# Tuning a nanobody against Paracoccus chorismate mutase

A lone tyrosine stood out in the mostly helical patch of Paracoccus chorismate mutase covered by this nanobody, the only aromatic residue among charged, polar and aliphatic neighbours. All structures and outcomes here were predicted computationally, and none was tested in the lab.

Target sequence: MREIRSAGLAPKAGRVHFRRMSIDTPLPPESRMHDLRKRIDALDSRLVALLAERSRLIDEAAAIKLQENLPARISTRVEEVALNARRRAEVEGLNPELAERLWRLMMEYFIAQEDAVLSPDP

Starting nanobody: EVQLLESGGGEVQPGGSLRLSCAASGFALSTSFMHWYRQAPGKQREWVSTIDFTGLITYAESVKGRFTISRDNAKNTLYLQMSSLRAEDTAVYYCARLNRIIPPSLVWGQGTLVTVKP

Predicted starting complex, target first:
């Protein structure tokens, strides 16, 4: 009887041990991970819904640009949006460079989408 | 497979009316960004009208007040009601859907010919 419960968890070890769960035993790791994944999945659903709403507003912008003969790319606006994404990230504790990369990726896609309807015969 | 099928073109006298239809399959108009374009002989294809899924509508200046875009979501059909037609409205008319792929592009129908003759 020299085997000590270890910080090593488990260690170590490939041995089969019988354990009794106590009243205050934390949930098993796979149950806690399952719960965390559910929270992440719920948040991702909300993020996708907001991005879909944003996409619909871009459609409206394209319809106006078609009628008003405006270009898909407005460079001063692109830079303003990117800077605002960084500023909002700082306020929320998100990495500003990550936020800028995400917003620039989205903006390039949506500019191409607007170009498809504004210049239909490339 | 996404398909667009235009119909309703034909010959008409100046001041006359036509209604073009675009039957859509493979997708729902209720969630789509839909357009009419036209191409006159020897000219570039030009935008005529747009309807988005919320029902926002815009028109080219040359057709405002004479053309009306609409849709019937139950029949999955886009319409262009044309009235007060003029010789310069003579063109092949195309229905188009924005395809949200990478890169984004338009899916076109085969077109329907409208001829306005004296």
């Amino acid at each position: 009887m020299r085997e000590i419960r270890s910080a090593g968890l488990a260690p170590k070890a490939g041995r089969v041990h019988f354990r009794r769960m106590s009243i205050d035993t934390p949930l098993p790791p796979e149950s806690r991970m399952h719960d965390l994944r559910k929270r992440i999945d719920a948040l991702d659903s909300r993020l996708v819904a907001l991005l879909a709403e944003r996409s619909r507003l871009i459609d409206e912008a394209a319809a106006i640009k078609l009628q008003e003969n405006l270009p898909a790319r407005i460079s001063t606006r692109v830079e303003e949006v990117a800077l605002n994404a960084r500023r909002r990230a700082e306020v929320e504790g998100l990495n500003p460079e990550l936020a800028e990369r995400l917003w620039r990726l989205m903006m390039e896609y949506f500019i191409a989408q607007e170009d498809a309807v504004l210049s239909p015969d490339p | 497979e996404v398909q667009l099928l235009e119909s309703g073109g034909g010959e008409v006298q100046p001041g006359g009316s036509l209604r073009l239809s675009c039957a859509a399959s493979g997708f729902a108009l209720s969630t789509s960004f839909m357009h009419w374009y036209r191409q006159a002989p020897g000219k570039q294809r030009e935008w005529v009208s747009t309807i988005d899924f919320t029902g926002l509508i815009t028109y080219a200046e040359s057709v405002k007040g004479r053309f009306t875009i609409s849709r019937d979501n139950a029949k999955n059909t886009l319409y262009l009601q044309m009235s007060s037609l003029r010789a310069e409205d003579t063109a092949v008319y195309y229905c188009a859907r924005l395809n949200r792929i990478i890169p984004p592009s338009l899916v076109w129908g085969q077109g329907t010919l409208v001829t306005v003759k004296p």

Numbering runs sequentially along each chain and follows no antibody scheme. Initially, the binder's CDR3 lay against that tyrosine, target Y109, while CDR2 met the target helix from R56 to Q67. Every mutation below was made in the binder and compared with the running best.

## Trial 1: F53->S

Binder F53, in CDR2, rested against target R56. Serine was predicted to improve binding and was carried forward. It only grazed R56, and binder I101 lost its backbone hydrogen bond to target Y109, so the contacts did not explain the gain.

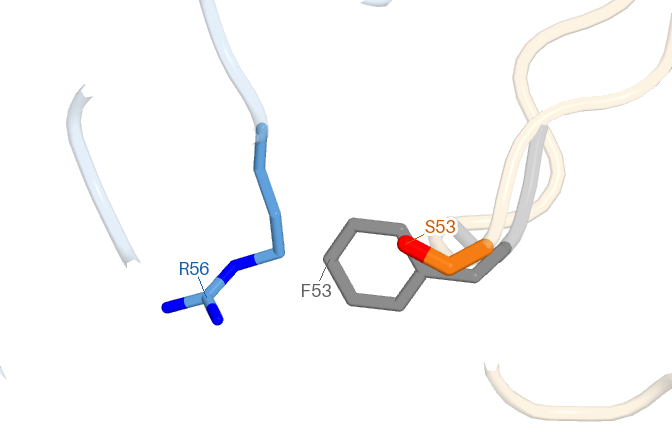
F53->S beside target R56, with the old side chain gray, the new one orange and target residues blue. Only one of the repeated predictions is pictured each time, with dashes for its possible hydrogen bonds; the text counts only contacts that most of the models share.

## Trial 2: T58->N

In CDR2, T58 hydrogen-bonded to the backbone of target A63 and touched both A63 and Q67. The mutation was predicted to be neutral, and threonine stayed. Asparagine kept the packing without the hydrogen bond, suggesting that bond was dispensable. Binder F33 also lost contact with target A63.

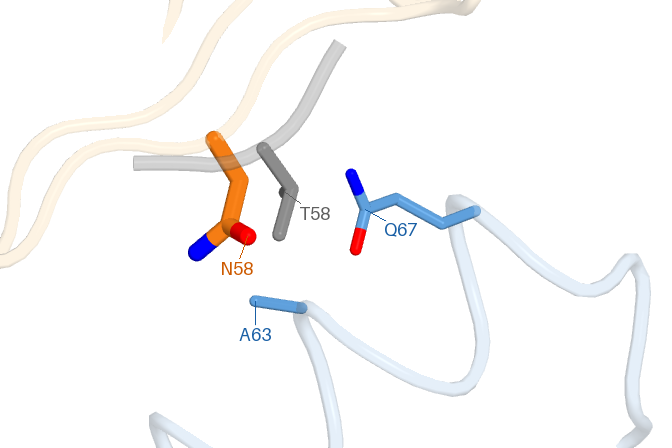
T58->N with target A63 and Q67.

## Trial 3: R100->S

R100, in CDR3, formed a salt bridge with target D59, a hydrogen bond to Q113 and a backbone hydrogen bond to Y109. Serine was predicted to impair binding severely. No reliable pose emerged, plausibly because serine was too short to replace arginine's polar network.

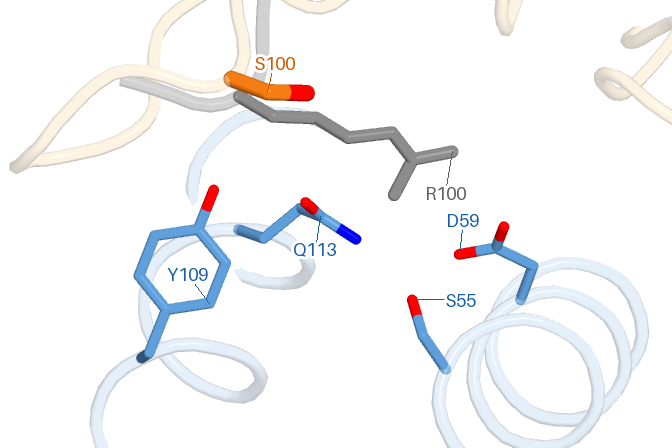
R100->S with target S55, D59, Y109 and Q113.

## Trial 4: P104->M

Further along CDR3, P104 sat against target Y109, A112 and Q113. The methionine variant was predicted to bind far worse and could not be placed with confidence. A flexible chain may have suited this surface less well than a ring.

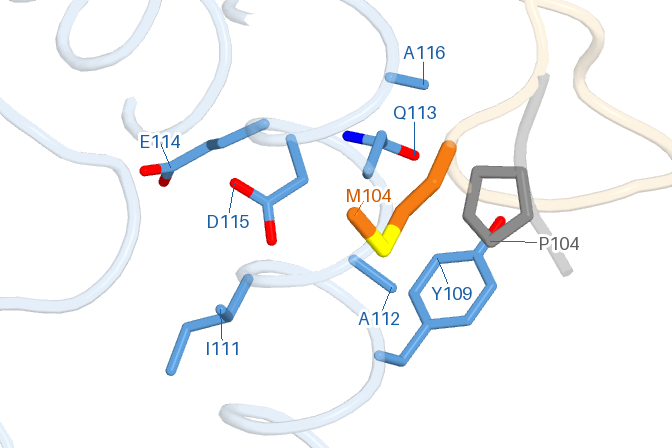
P104->M laid onto the earlier design's pose, near target Y109, A112, Q113 and A116.

## Trial 5: L56->R + R100->V

Binder L56, in CDR2, touched target E60, while binder R100 engaged target D59, Y109 and Q113. Together the mutations were predicted to diminish binding greatly, leaving no dependable pose. Losing R100 could have sufficed, as in trial 3, so the effect of L56->R remained unknown.

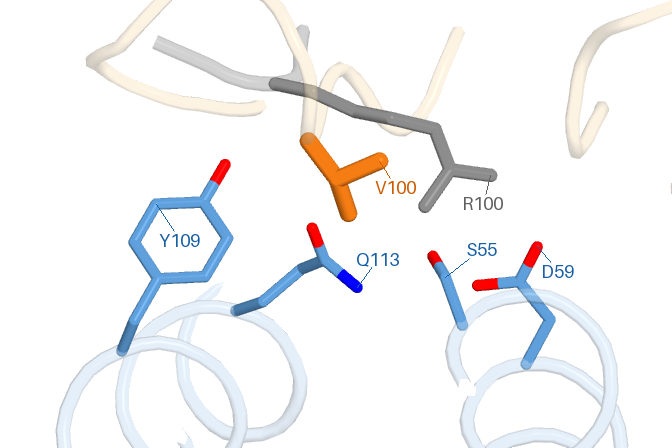
R100->V laid onto the earlier design's pose, with target S55, D59, Y109 and Q113.

## Trial 6: T50->I + L56->W

In CDR2, T50 only brushed target A63 and L66, and binder L56 lay against target E60. The pair was predicted to be strongly deleterious.

Isoleucine packed against target A63 and L66, tryptophan covered E60 and A63, and binder T54 reached target R56. However, binder F33 lost target A62 and A63, and binder T58 lost its hydrogen bond. The added bulk may have displaced these neighbours, though neither mutation was tested alone.

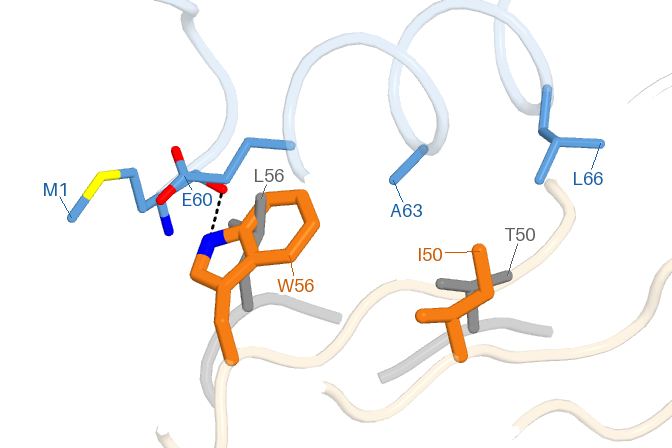
T50->I + L56->W with target M1, E60, A63 and L66.

## Trial 7: L29->V + D52->T

L29, in CDR1, had no consistent target contact, and D52, in CDR2, skimmed target R56 and E60. This pair was predicted to boost binding, and both joined S53 in the running best.

V29 still made no steady contact, but T52 packed against target D59 and E60. Binder T54 gained contact with target R56 and a hydrogen bond to E60, binder F33 reached target V117, and binder L106 lost target A116. Removing a negative charge beside two target carboxylates plausibly helped, but the contribution of V29 could not be separated.

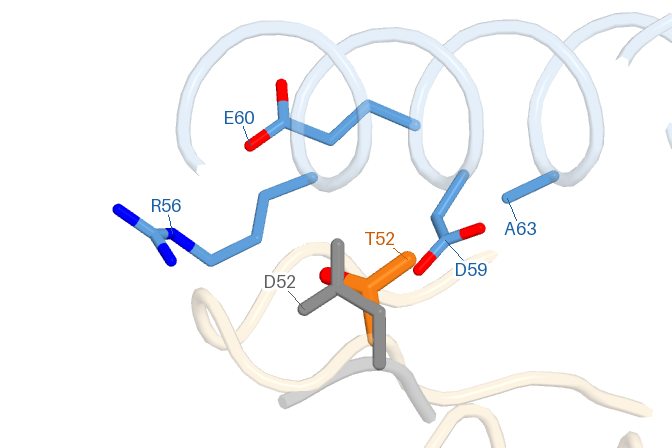
D52->T with target R56, D59, E60 and A63.

## Trial 8: H35->W

H35, in CDR1, leaned on target V117. With tryptophan, the nanobody was predicted to bind much worse. W35 still touched V117, but binder F33 no longer did, and binder R100 lost its backbone hydrogen bond to target Y109. The larger ring probably disturbed the surrounding fit.

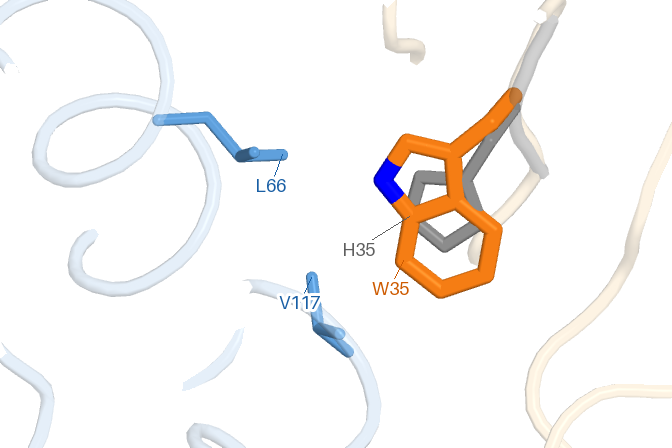
H35->W with target L66 and V117.

## Trial 9: P104->Y

Binder P104 contacted target Y109, A112 and Q113. Tyrosine was predicted to leave binding about unchanged and was not adopted.

It kept those partners, and binder L98 gained target V117. Meanwhile, binder F33 lost target A63 and V117, and binder R100 lost its salt bridge. Proline itself thus appeared replaceable, perhaps because another ring could cover the same surface.

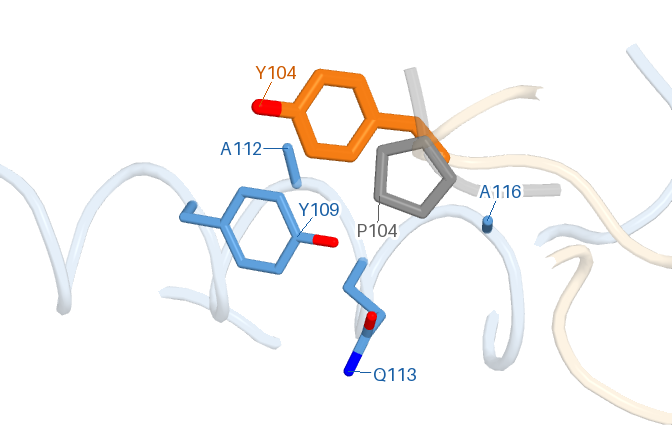
P104->Y with target Y109, A112, Q113 and A116.

## Trial 10: T58->L

Binder T58 packed against target A63 and Q67 and hydrogen-bonded to the A63 backbone. Leucine was predicted to impair binding.

It touched target A63, I64 and Q67 without the hydrogen bond, while binder F33, T50 and L56 lost target V117, A63 and I64, respectively. Since asparagine had shed the same bond without penalty, crowding by a larger nonpolar group seemed the likelier cause.

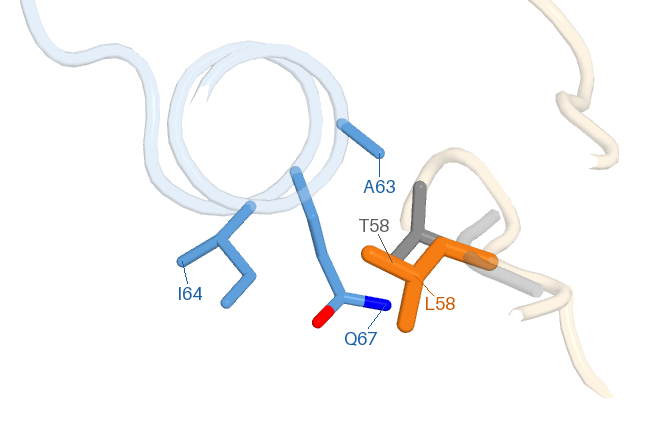
T58->L with target A63, I64 and Q67.

## Trial 11: L56->K + P104->L

Binder L56 by now lay against target E60 and I64, and binder P104 against target Y109, A112 and Q113. The combination was predicted to be highly deleterious, and no trustworthy pose resulted. This echoed methionine at position 104, although the lysine might also have contributed.

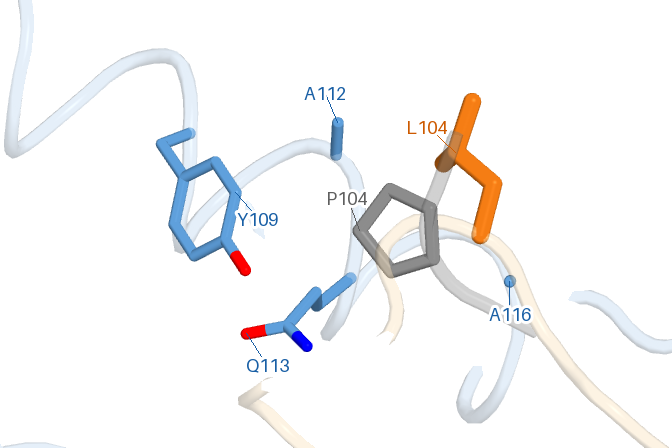
P104->L with target Y109, A112, Q113 and A116.

## Trial 12: H35->I

Binder H35 had target V117 as its partner. Isoleucine was predicted to be neutral, so histidine remained. I35 scarcely reached V117, binder L106 regained target A116, and binder F33 lost target A63. Close packing from position 35 was apparently optional.

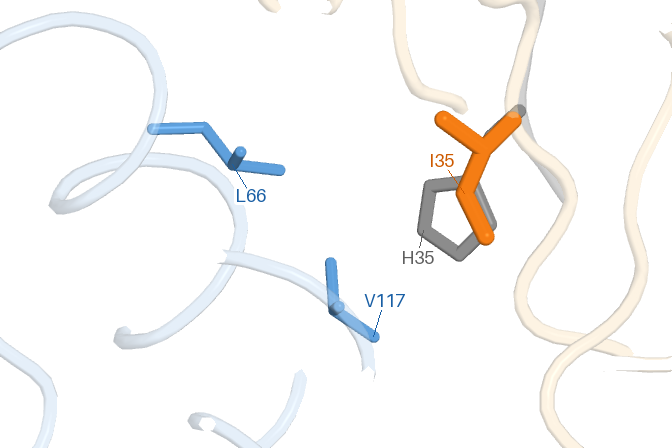
H35->I with target L66 and V117.

## Trial 13: S53->D + T54->Y

In CDR2, S53 grazed target R56, while T54 packed against it and hydrogen-bonded to target E60. The double mutation was predicted to diminish binding sharply.

Y54 packed against and hydrogen-bonded to target R56, but the E60 bond vanished, and binder D53 sat near the similarly charged target D59. Binder T52 lost target D59 and binder F33 lost target A63 and V117, although binder L106 regained target A116. Charge repulsion, tyrosine's bulk or both could have been responsible.

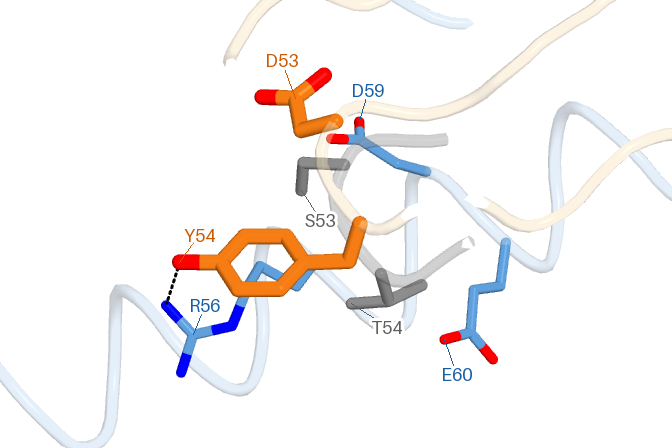
S53->D + T54->Y with target R56, D59 and E60.

## Trial 14: H35->E

Glutamate replaced the CDR1 histidine that touched target V117. The variant was predicted to bind far worse, with no convincing pose. Burying a carboxylate beside a hydrophobic valine was probably costly, consistent with the tolerance for uncharged, moderately sized isoleucine.

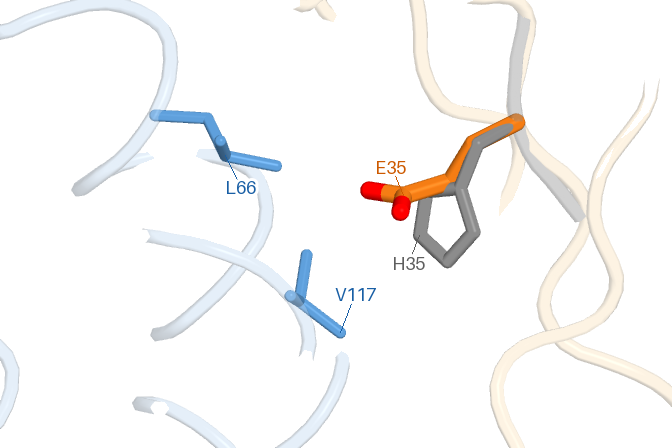
H35->E laid onto the earlier design's pose, with target L66 and V117.

## Trial 15: F33->L

F33, in CDR1, spanned target D59, A62, A63 and V117. Leucine was predicted to make little difference to binding and was not kept. It retained only the D59 contact, suggesting that the ring's wider reach added little.

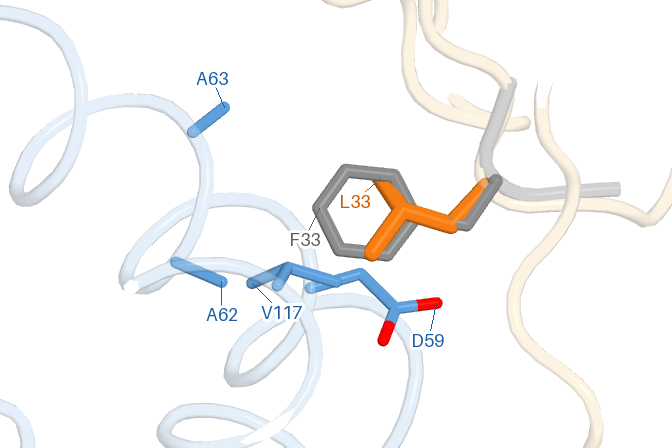
F33->L with target D59, A62, A63 and V117.

## Trial 16: L98->K

L98, in CDR3, rested on target Q113. Lysine was predicted to be deleterious. It kept that contact and formed a salt bridge with target D59, but binder R100 lost its own bridge, and binder F33 lost target A63 and V117. The two positive side chains may have competed for one carboxylate.

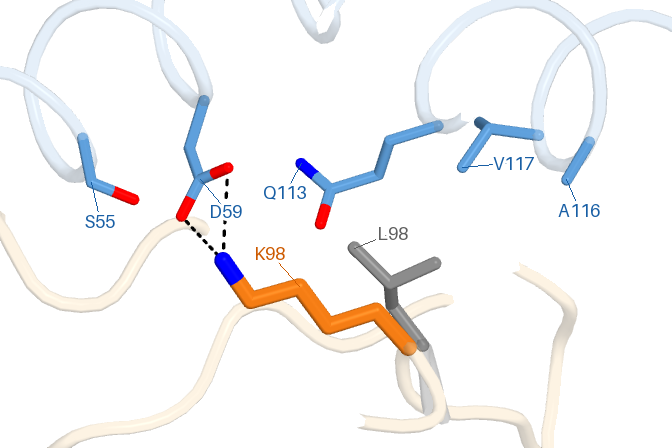
L98->K with target S55, D59, Q113, A116 and V117.

## Trial 17: F33->M

Binder F33 again started in contact with target D59, A62, A63 and V117. Methionine was predicted to be neutral, and the running best stood. It kept all those partners except V117, another sign that aromaticity was unnecessary here.

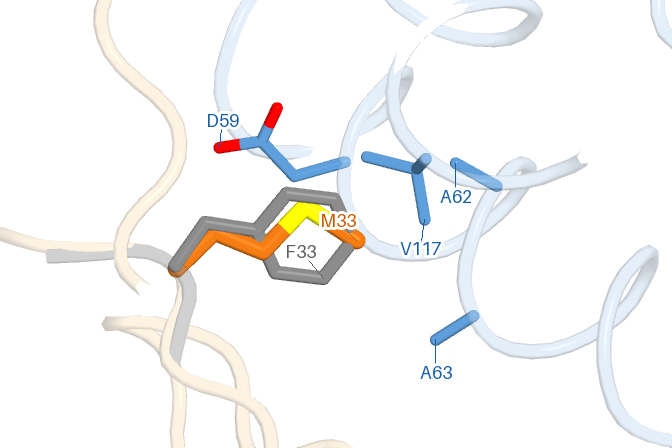
F33->M with target D59, A62, A63 and V117.

## The overall best

The best design came from trial 7 and carried L29->V + D52->T + F53->S. It was predicted to bind far better than the start, with a confidently modelled interface.

Final nanobody: EVQLLESGGGEVQPGGSLRLSCAASGFAVSTSFMHWYRQAPGKQREWVSTITSTGLITYAESVKGRFTISRDNAKNTLYLQMSSLRAEDTAVYYCARLNRIIPPSLVWGQGTLVTVKP

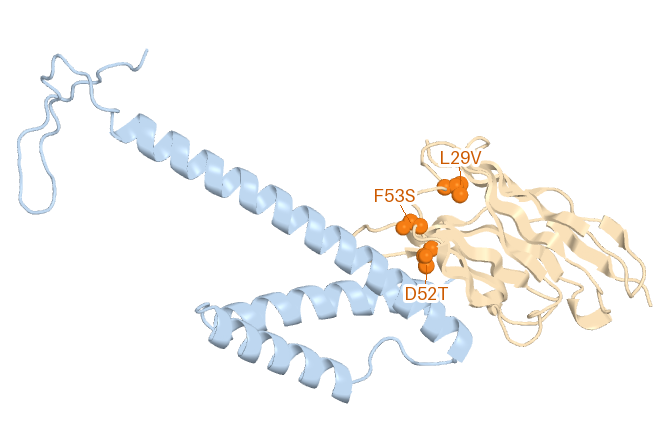
The final complex, with the target pale blue, the binder pale orange and the side chains changed from the start as orange spheres.

## What this target wants from a binder

The predictions favored arginine at binder position 100, reaching target D59, Y109 and Q113, and proline or tyrosine at 104 against target Y109, A112 and Q113. Near target R56, D59 and E60, they favored small, uncharged polar CDR2 residues: T52, S53 and T54. Binder position 58 accepted threonine or asparagine, 35 accepted histidine or isoleucine, and 33 accepted phenylalanine, leucine or methionine.

The framework also contributed contacts, though these were never varied. Binder W47 met target L66 and Q67, binder Y37 hydrogen-bonded to the target V117 backbone, and both Y37 and W108 touched target P120.

The predictions disfavored shortening binder R100, tryptophan or glutamate at 35, leucine at 58, lysine at 98 and methionine at 104. Less certainly, because the evidence came from paired mutations, they disfavored acidic residues at 52 or 53, leucine at 104 and extra bulk at 50, 54 or 56. A new contact was often a poor trade when neighbouring residues lost theirs.